The target was a DUF2249 domain-containing protein from Oceanospirillales.

Target sequence: MAAIELDLSELEPPQPWEQVVEQLPRLNQGDWLQLWHHRDPIPLWGLLDRLQLQYRCLARETLSPALAATLGNPPSRARYWVLVWNPADPVVAEQCLALLSR

Starting antibody Fv, numbered sequentially along each chain: VH: EVQLQQSGAELVKPGASVKLSCTASGFTYTVTKDHWVKQRPEQGLEWIGRIIQQVDNIKYDPKFQGKATITADTSSNAAYLQLSSLTSEDTAVYFCARLKGKKDYWGQGTLVTVSS VL: DIVLTQSPASLAVSLGQRATISCRASESFSSNGISYMHWYQQKPGQPPKLLIYRASNLQSGIPTRFSGSGSRTDFTLTINPVEADDVATYYCQQEQTSGTAFGGGTKLEIK

Here is the predicted structure of the unmutated complex.
Amino acid sequence: MAAIELDLSELEPPQPWEQVVEQLPRLNQGDWLQLWHHRDPIPLWGLLDRLQLQYRCLARETLSPALAATLGNPPSRARYWVLVWNPADPVVAEQCLALLSR
Amino acid sequence: EVQLQQSGAELVKPGASVKLSCTASGFTYTVTKDHWVKQRPEQGLEWIGRIIQQVDNIKYDPKFQGKATITADTSSNAAYLQLSSLTSEDTAVYFCARLKGKKDYWGQGTLVTVSS
Amino acid sequence: DIVLTQSPASLAVSLGQRATISCRASESFSSNGISYMHWYQQKPGQPPKLLIYRASNLQSGIPTRFSGSGSRTDFTLTINPVEADDVATYYCQQEQTSGTAFGGGTKLEIK
């Protein structure tokens, strides 16, 4: 059980989409996904909804001090942080919600 | 439990095409990644490509672009590998695999023999 | 372009001794310190069988005499002690966002 971290902030379409898609099968195995992105990845939400995954997208400037300290130094071009998890896994869901409440 | 059943051996002529199948049985819960792997006689494993059926997303090793075509049929829980313009270099066992990190499923392999 | 270089290509080891198989990746792929390098065993006429996943995790049902270590680009499979049932070919495999690759294989024999 671990966070899968992707820095998408230097990538152009379709590369961010393809990198996320490549990792989605691992969410079956107690992992969750954390993304840094340079823009709001609006096309991703339809995909995640269809696959019955949960997510939160936070603008970098809206991260709480506690969460920001936990995440460390974001990539210089990142403007958004995205968390994606499988809600059918209660252990992962509890951990992701705890992370978000910091 | 998931099992992968592959189609039977093929004996084909050079220049022809062949389509191999891999059918999953058992419970399928979420997004899956189905791989195709080539193994020539007494040689190592070569990754051909993979499909993520639930999002219809396909990637190939550049070496197999133009040679291999991966498709799937979600209604029958099957993946397919089509090989075109066959030569003796295509004589190999072809495996399908569903690689889930902590638990892998492999088909039994399909032998393709290209007779010159 | 993922390239995995395994060494040695073949290895002969006495029963009861240690076998060490090396895999070097041309590029690393990791997340939170997790390396997506896996080790497989293959016997003639059979599909590959997963031994070690994510560099060092022993697959369920695999004897504890198999172990994996390494990080980034350098990985090792260790079999200690070697038993007769271990005669097989061993492959490393790395997952990356650009695709996946297998190493060239290492044949293990009993001398």

All structures and binding outcomes here were computed, and none was tested by experiment.

## Heavy Val31 and Lys33

The variant combining heavy Val31→Ile and Lys33→Met, modelled with the target, was seemingly a stronger binder and became the baseline. In CDR-H1, isoleucine kept valine's contacts with target Leu24, Pro25 and Leu51 and its backbone hydrogen bond to Asn28. Methionine still lay against target Pro25 but gave up lysine's salt bridge and hydrogen bond to Glu22. More nonpolar surface may have suited this hydrophobic patch, though neither change could be credited alone.

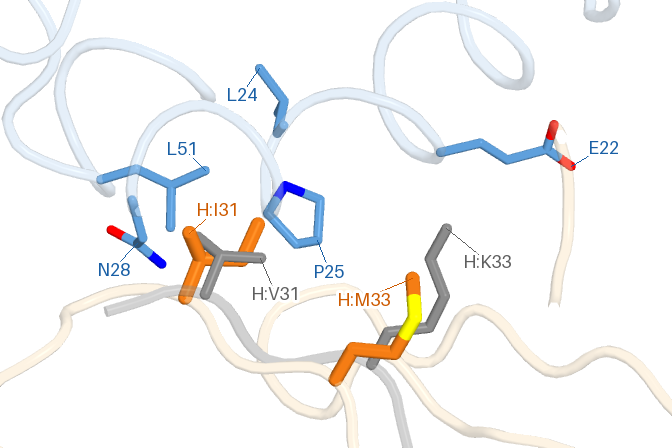
Heavy Val31→Ile and Lys33→Met beside target Glu22, Leu24, Pro25, Asn28 and Leu51, with old side chains gray, new ones orange and target residues blue. In every panel, a dashed line is a polar contact in that particular model; only those that persist from model to model count as bonds in the text.

## Light Phe29

Light Phe29→Tyr left predicted affinity as it was. This CDR-L1 phenylalanine had only grazed target Arg26, and tyrosine grazed both Arg26 and Gln23. The added hydroxyl found no hydrogen-bonding partner on the target, and phenylalanine was retained.

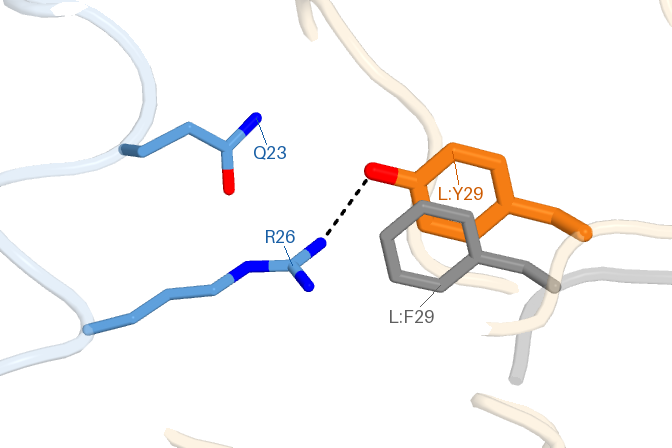
Light Phe29→Tyr with target Gln23 and Arg26.

## Heavy Tyr29

The computed effect of heavy Tyr29→Phe was neutral for binding. Tyrosine in CDR-H1 had rested against target Asn28, whereas phenylalanine brushed Asn28, Leu51 and Gln52. Light Ile34 also gained contact with target Ala2. The hydroxyl appeared dispensable in this pose, but the baseline kept it.

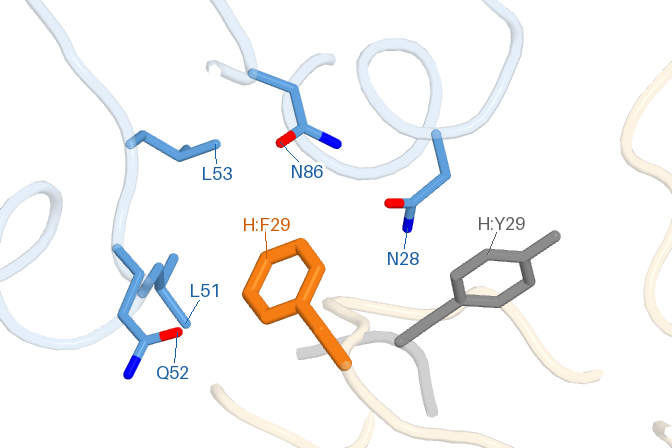
Heavy Tyr29→Phe with target Asn28, Leu51, Gln52, Leu53 and Asn86.

## Light Asn32

Light Asn32→Ser was predicted to be binding-neutral. Asparagine in CDR-L1 had made only faint contact with target Ala3. Serine settled against target Glu5 and hydrogen-bonded to its backbone, yet a bond to this strand may have done little more than replace one to water. The change was not kept.

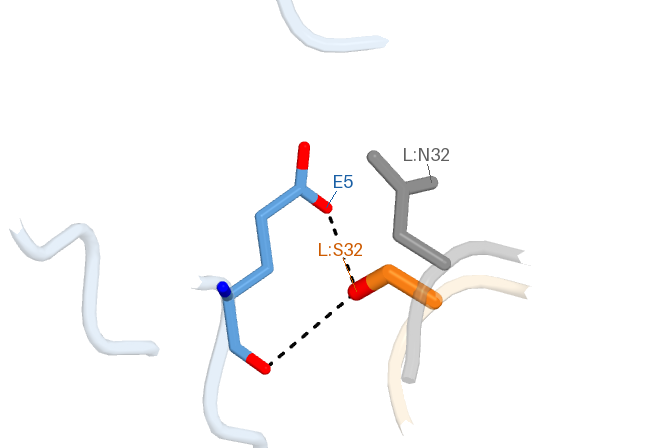
Light Asn32→Ser with target Glu5, the old binder overlaid on the new pose.

## Heavy Ile52

For this binder, heavy Ile52→Thr was predicted to hinder binding severely. The CDR-H2 isoleucine had lain against Val21 and Pro25 on a target helix. Threonine is also branched, but smaller and polar, and probably covered this nonpolar surface poorly. The variant yielded no reliable pose from which to read new contacts, and isoleucine stayed.

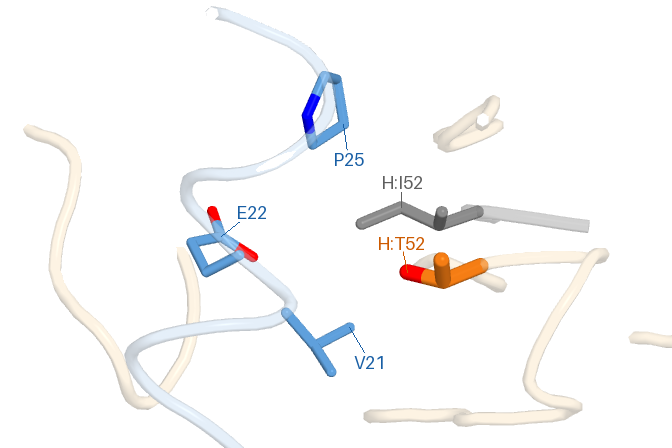
Heavy Ile52→Thr with target Val21, Glu22 and Pro25.

## Light Gly33

For binding to the target, light Gly33→Ile was computed to be beneficial, and it joined the baseline. Glycine had made no consistent contact, and isoleucine only skimmed target Gln19, but the pose shifted. Heavy Met33 now met target Glu22, heavy Lys102 formed a salt bridge with Asp31, and light Ile34 reached Leu6. In exchange, heavy Ile52 left target Pro25, and heavy Val55 and Asn57 left Val21. Replacing a flexible glycine may have reshaped CDR-L1, with a benefit arising from the new fit as a whole.

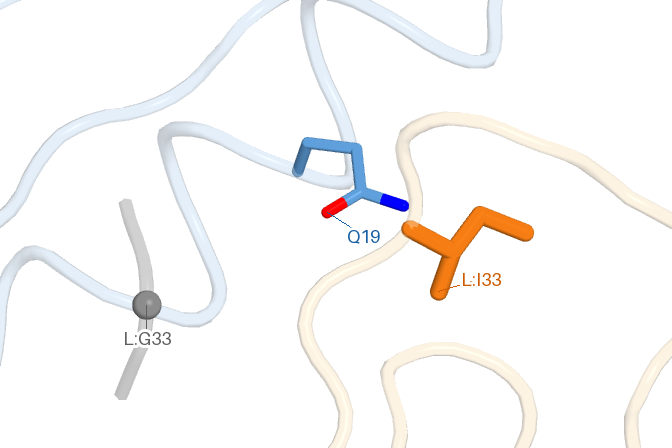
Light Gly33→Ile with target Gln19, the old binder overlaid on the new pose.

## Light Ser31 and Thr97

With light Ser31→Ala and Thr97→Phe, the modelled variant seemed no different as a binder, and neither change was kept. Neither residue at light 31 held a stable contact. In CDR-L3, phenylalanine lay against target Glu18 and Gln19 as threonine had, but lost the hydrogen bond to Gln19. These polar neighbours probably offered a ring little advantage, although opposing effects of the two changes could not be excluded.

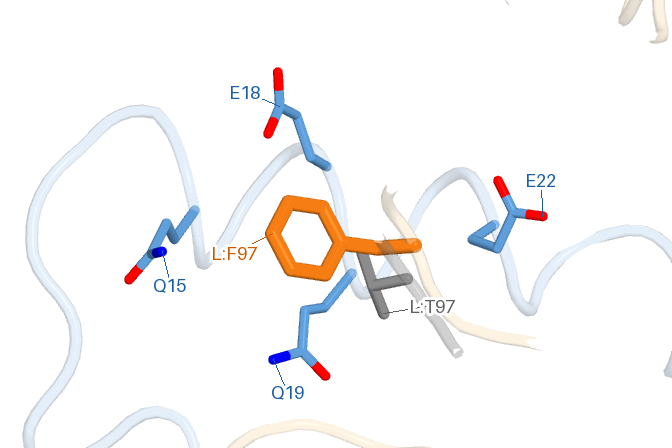
Light Thr97→Phe with target Gln15, Glu18, Gln19 and Glu22.

## Light Ile34

Light Ile34→Leu did not alter predicted affinity appreciably. Leucine preserved this CDR-L1 position's contact with target Leu6 and added Gln23, while light Thr97 lost its hydrogen bond to Gln19. The two equally sized hydrophobic side chains seemed interchangeable, and isoleucine remained.

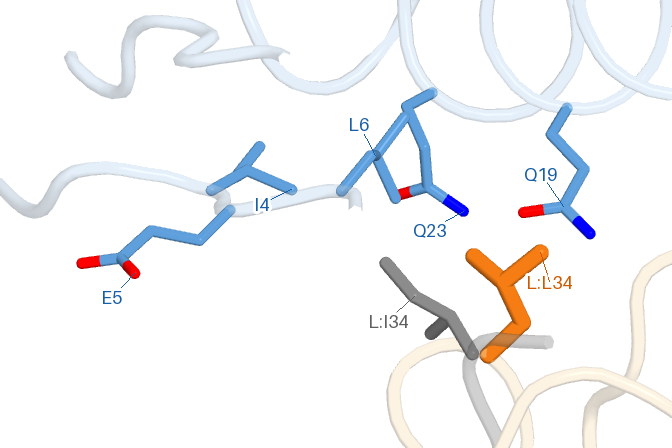
Light Ile34→Leu with target Ile4, Glu5, Leu6, Gln19 and Gln23.

## Light Tyr36

The effect of light Tyr36→Lys on predicted binding was strongly unfavorable. The CDR-L1 tyrosine had lain against target Arg26, whereas lysine found no lasting contact. Light Ile34 and Thr97 also lost their contacts with target Leu6 and Glu18, respectively, though heavy Thr30 gained a hydrogen bond to Asn28. An aromatic ring can accommodate arginine's flat, positive end, which lysine would tend to repel. That difference plausibly explained the result, and tyrosine was retained.

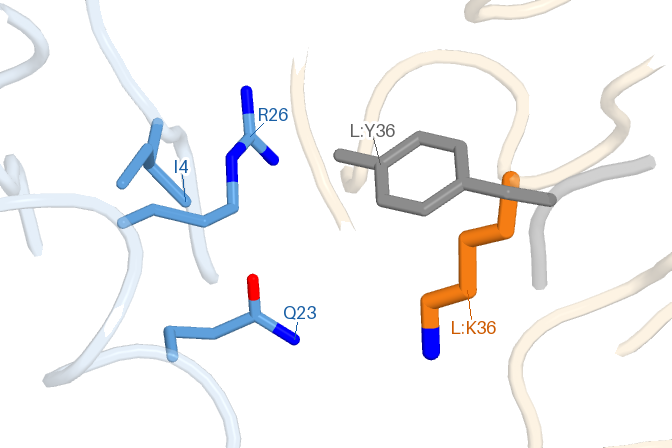
Light Tyr36→Lys with target Ile4, Gln23 and Arg26.

## Light Thr97

Light Thr97→Asn was binding-neutral in the prediction. Asparagine kept threonine's contact and hydrogen bond with target Gln19 and added a bond to Gln23, but left Glu18. Heavy Lys59 gained a salt bridge to target Glu22, while heavy Val55 lost Leu47. The polar gains apparently did no more than offset the lost packing, so the baseline stood.

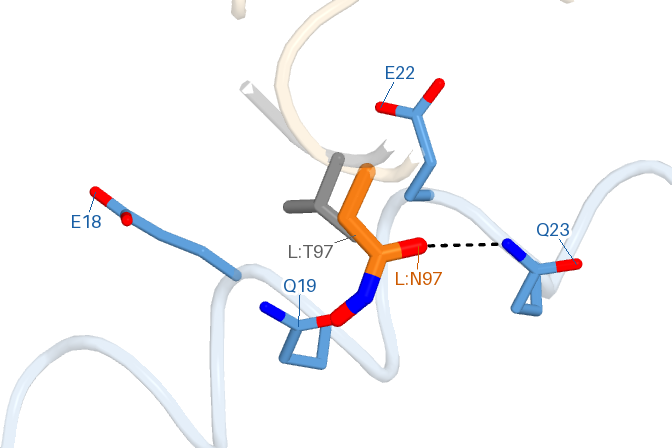
Light Thr97→Asn with target Glu18, Gln19, Glu22 and Gln23.

## Light Asn32 and arginine

For this binder, light Asn32→Arg made no clear difference to computed binding. In the shifted pose, asparagine had brushed target Asp7, Glu10 and Leu11. Arginine lay against Asp7 without forming a salt bridge, and heavy Asn57 regained target Val21. Placing a positive charge near acidic residues was seemingly not enough, and the change was dropped.

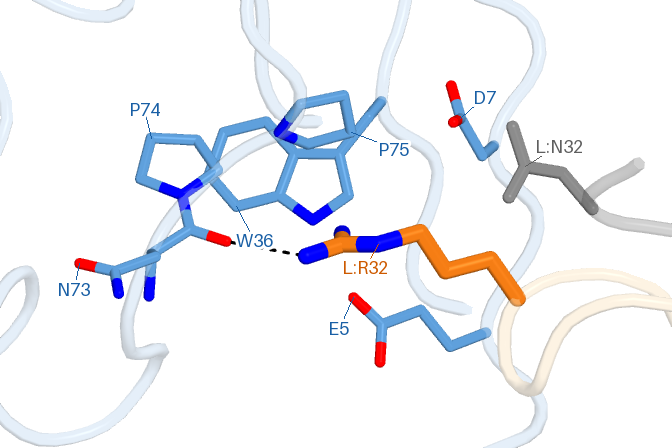
Light Asn32→Arg with target Glu5, Asp7, Trp36, Asn73, Pro74 and Pro75, the old binder overlaid on the new pose.

## Light Asn32 and glycine

For predicted binding, light Asn32→Gly was beneficial and was carried forward. Glycine gave up asparagine's glancing contacts and made no regular ones of its own. Light Ser31, however, hydrogen-bonded to the backbone of target Glu5, and heavy Val55 met Trp17. Light Ile34 lost target Leu6, and light Thr97 lost Glu18 and its bond to Gln19. Since serine and arginine had brought no gain, glycine's backbone freedom may have been what mattered, letting CDR-L1 settle differently.

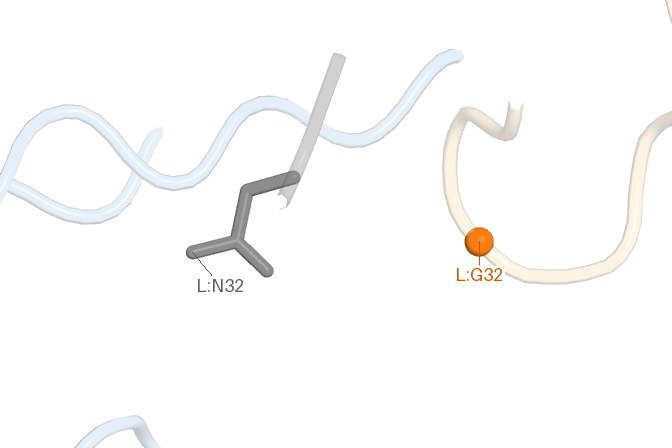
Light Asn32→Gly, the old binder overlaid on the new pose, with no target residue near enough to draw.

## Heavy Lys102

The heavy Lys102→Arg variant was, as modelled, seemingly a stronger binder, and it became the baseline. In CDR-H3, arginine preserved lysine's backbone-mediated hydrogen bonding with target Gln29 but lost the salt bridge to Asp31. Arginine offers a broader group for polar interactions, but the contacts did not explain the improvement.

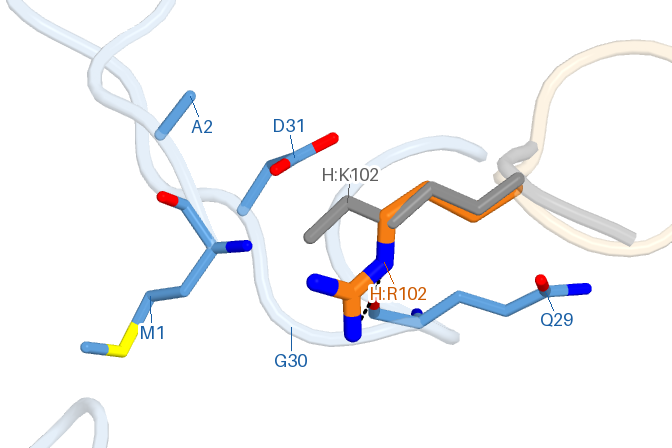
Heavy Lys102→Arg with target Met1, Ala2, Gln29, Gly30 and Asp31.

## Light Ile34 and threonine

Light Ile34→Thr weakened predicted affinity and was discarded. Isoleucine by now only skimmed target Ala2, Ala3 and Ile4, and threonine held no contact reliably. Heavy Arg102 lost a hydrogen bond to the backbone of target Gln29, heavy Val55 moved from Trp17 to Leu51, and heavy Asn57 met Val21. Given the earlier tolerance of leucine, this position appeared to prefer hydrophobic bulk even when its contacts were slight.

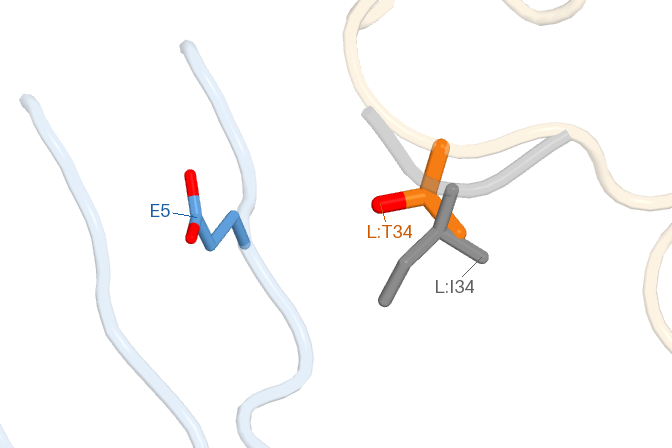
Light Ile34→Thr with target Glu5, the old binder overlaid on the new pose.

## Heavy Thr30 and light Thr97

Together, heavy Thr30→Gly and light Thr97→Ile had a strongly unfavorable computed effect on binding, and both were dropped. Heavy Thr30 had made a backbone hydrogen bond to target Asn28, which glycine merely grazed, and neighbouring heavy Tyr29 lost its bond to Gln29. Isoleucine at light 97 met target Gln19 more fully than threonine had. The earlier tolerance at light 97 pointed toward a loosened CDR-H1 as the cause, but neither change was tested alone.

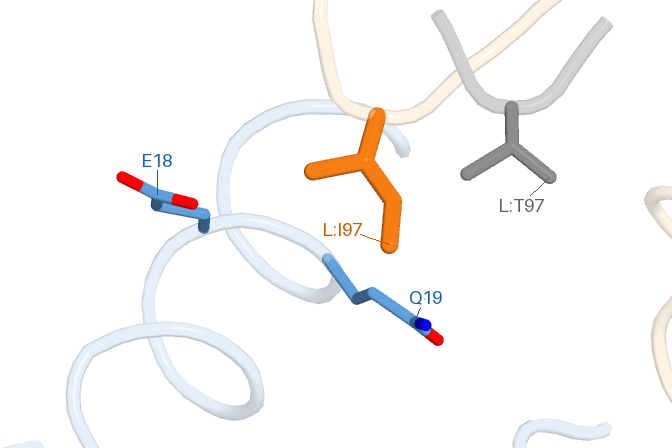
Light Thr97→Ile with target Glu18 and Gln19.

## Heavy Tyr29 and lysine

Heavy Tyr29→Lys was a large predicted loss for binding and was not adopted. Tyrosine had rested on target Asn28 and hydrogen-bonded to Gln29, whereas lysine engaged neither consistently. Heavy Lys100 also lost its packing and salt bridge with target Glu22, despite contacts gained by heavy Thr30, heavy Arg102 and light Tyr36. Because phenylalanine had been tolerated in the earlier pose, the ring probably mattered more than the hydroxyl.

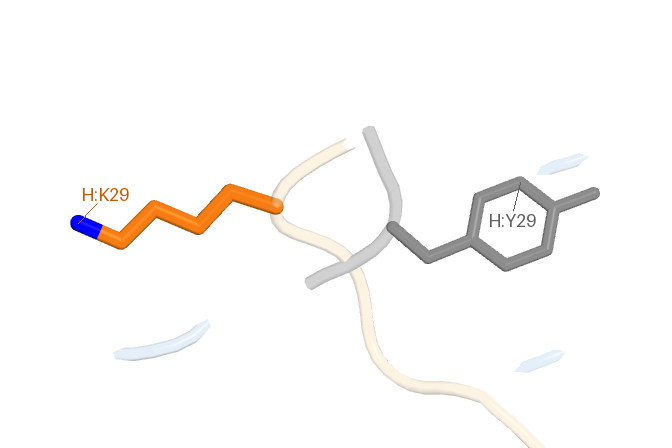
Heavy Tyr29→Lys, the old binder overlaid on the new pose, with no target residue near enough to draw.

## Heavy Asn57

For this binder, heavy Asn57→Tyr greatly hindered predicted binding. The CDR-H2 asparagine had scarcely reached target Trp17, while tyrosine lay against both Trp17 and Val21. That pairing looked chemically suitable, but heavy Lys100 lost packing with target Glu22, and light Ser31 lost its bond to the Glu5 backbone. The ring may have displaced the binder to make room for itself, and asparagine stayed.

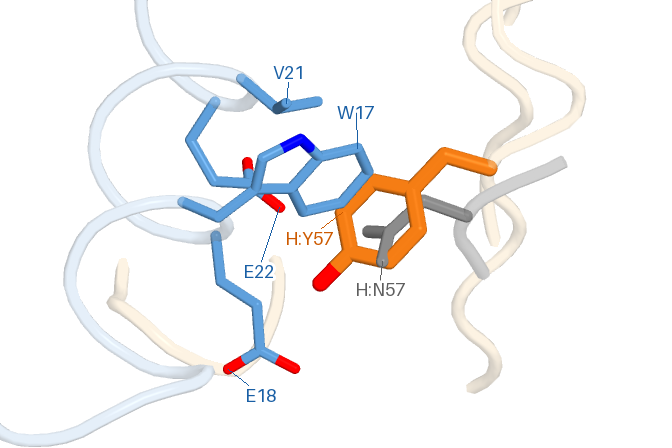
Heavy Asn57→Tyr with target Trp17, Glu18, Val21 and Glu22.

## Heavy Gly101

For binding to the target, heavy Gly101→Asn was predicted to be detrimental, and glycine was kept. Asparagine turned a faint CDR-H3 contact with target Gln29 into a fuller one, and light Ile34 and Thr97 gained packing. However, light Arg54 lost its salt bridge to target Asp31, light Ser31 its bond to Glu5, and heavy Val55 its contact with Trp17. A side chain here may have crowded the loop and disturbed the wider fit.

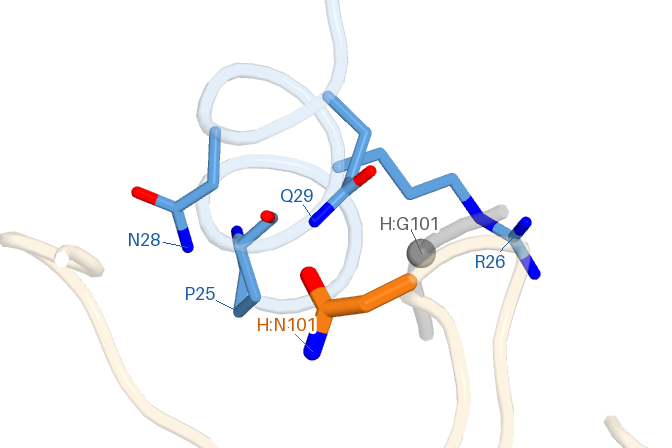
Heavy Gly101→Asn with target Pro25, Arg26, Asn28 and Gln29.

## What the predictions favored

The best design carried heavy Val31→Ile, Lys33→Met and Lys102→Arg with light Asn32→Gly and Gly33→Ile. It was predicted to bind far better than the starting Fv, with a confidently modelled interface.

Final sequences: VH: EVQLQQSGAELVKPGASVKLSCTASGFTYTITMDHWVKQRPEQGLEWIGRIIQQVDNIKYDPKFQGKATITADTSSNAAYLQLSSLTSEDTAVYFCARLKGRKDYWGQGTLVTVSS VL: DIVLTQSPASLAVSLGQRATISCRASESFSSGIISYMHWYQQKPGQPPKLLIYRASNLQSGIPTRFSGSGSRTDFTLTINPVEADDVATYYCQQEQTSGTAFGGGTKLEIK

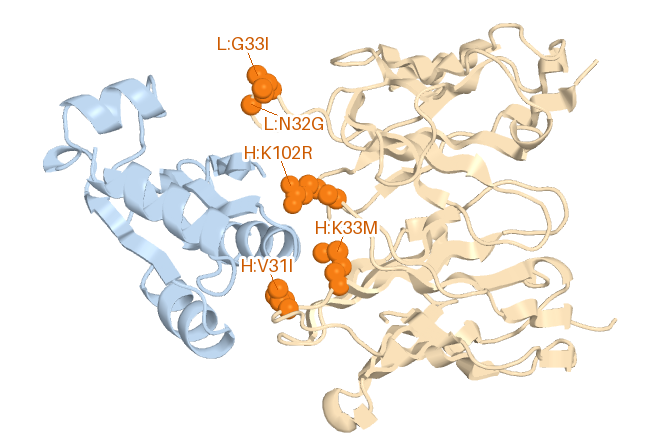
The final complex, with the target pale blue, the binder pale orange and side chains that differ from the start as orange spheres.

The predictions favored hydrophobic side chains at heavy 31, 33, 52 and 55, covering the target's helical surface of Trp17, Val21, Leu24, Pro25 and Leu51. Around it, heavy Arg50 and Lys100 paired with target Glu22, light Glu95 with Arg26, and light Arg54 with Asp31. Target Arg26 also appeared to want an aromatic partner at light 36. Target Asn28 and Gln29 were held by an aromatic residue at heavy 29 and by backbone hydrogen bonds from CDR-H1 and CDR-H3, where Gly101 and Arg102 were preferred. In CDR-L1, the models favored glycine at 32, isoleucine at 33 and isoleucine or leucine at 34.

The changes to avoid, by prediction, were lysine in place of the rings at heavy 29 and light 36, threonine in place of isoleucine at heavy 52 and light 34, added bulk at heavy 57 and 101, and glycine at heavy 30 combined with isoleucine at light 97. An extra local contact was worth little unless the rest of the interface held.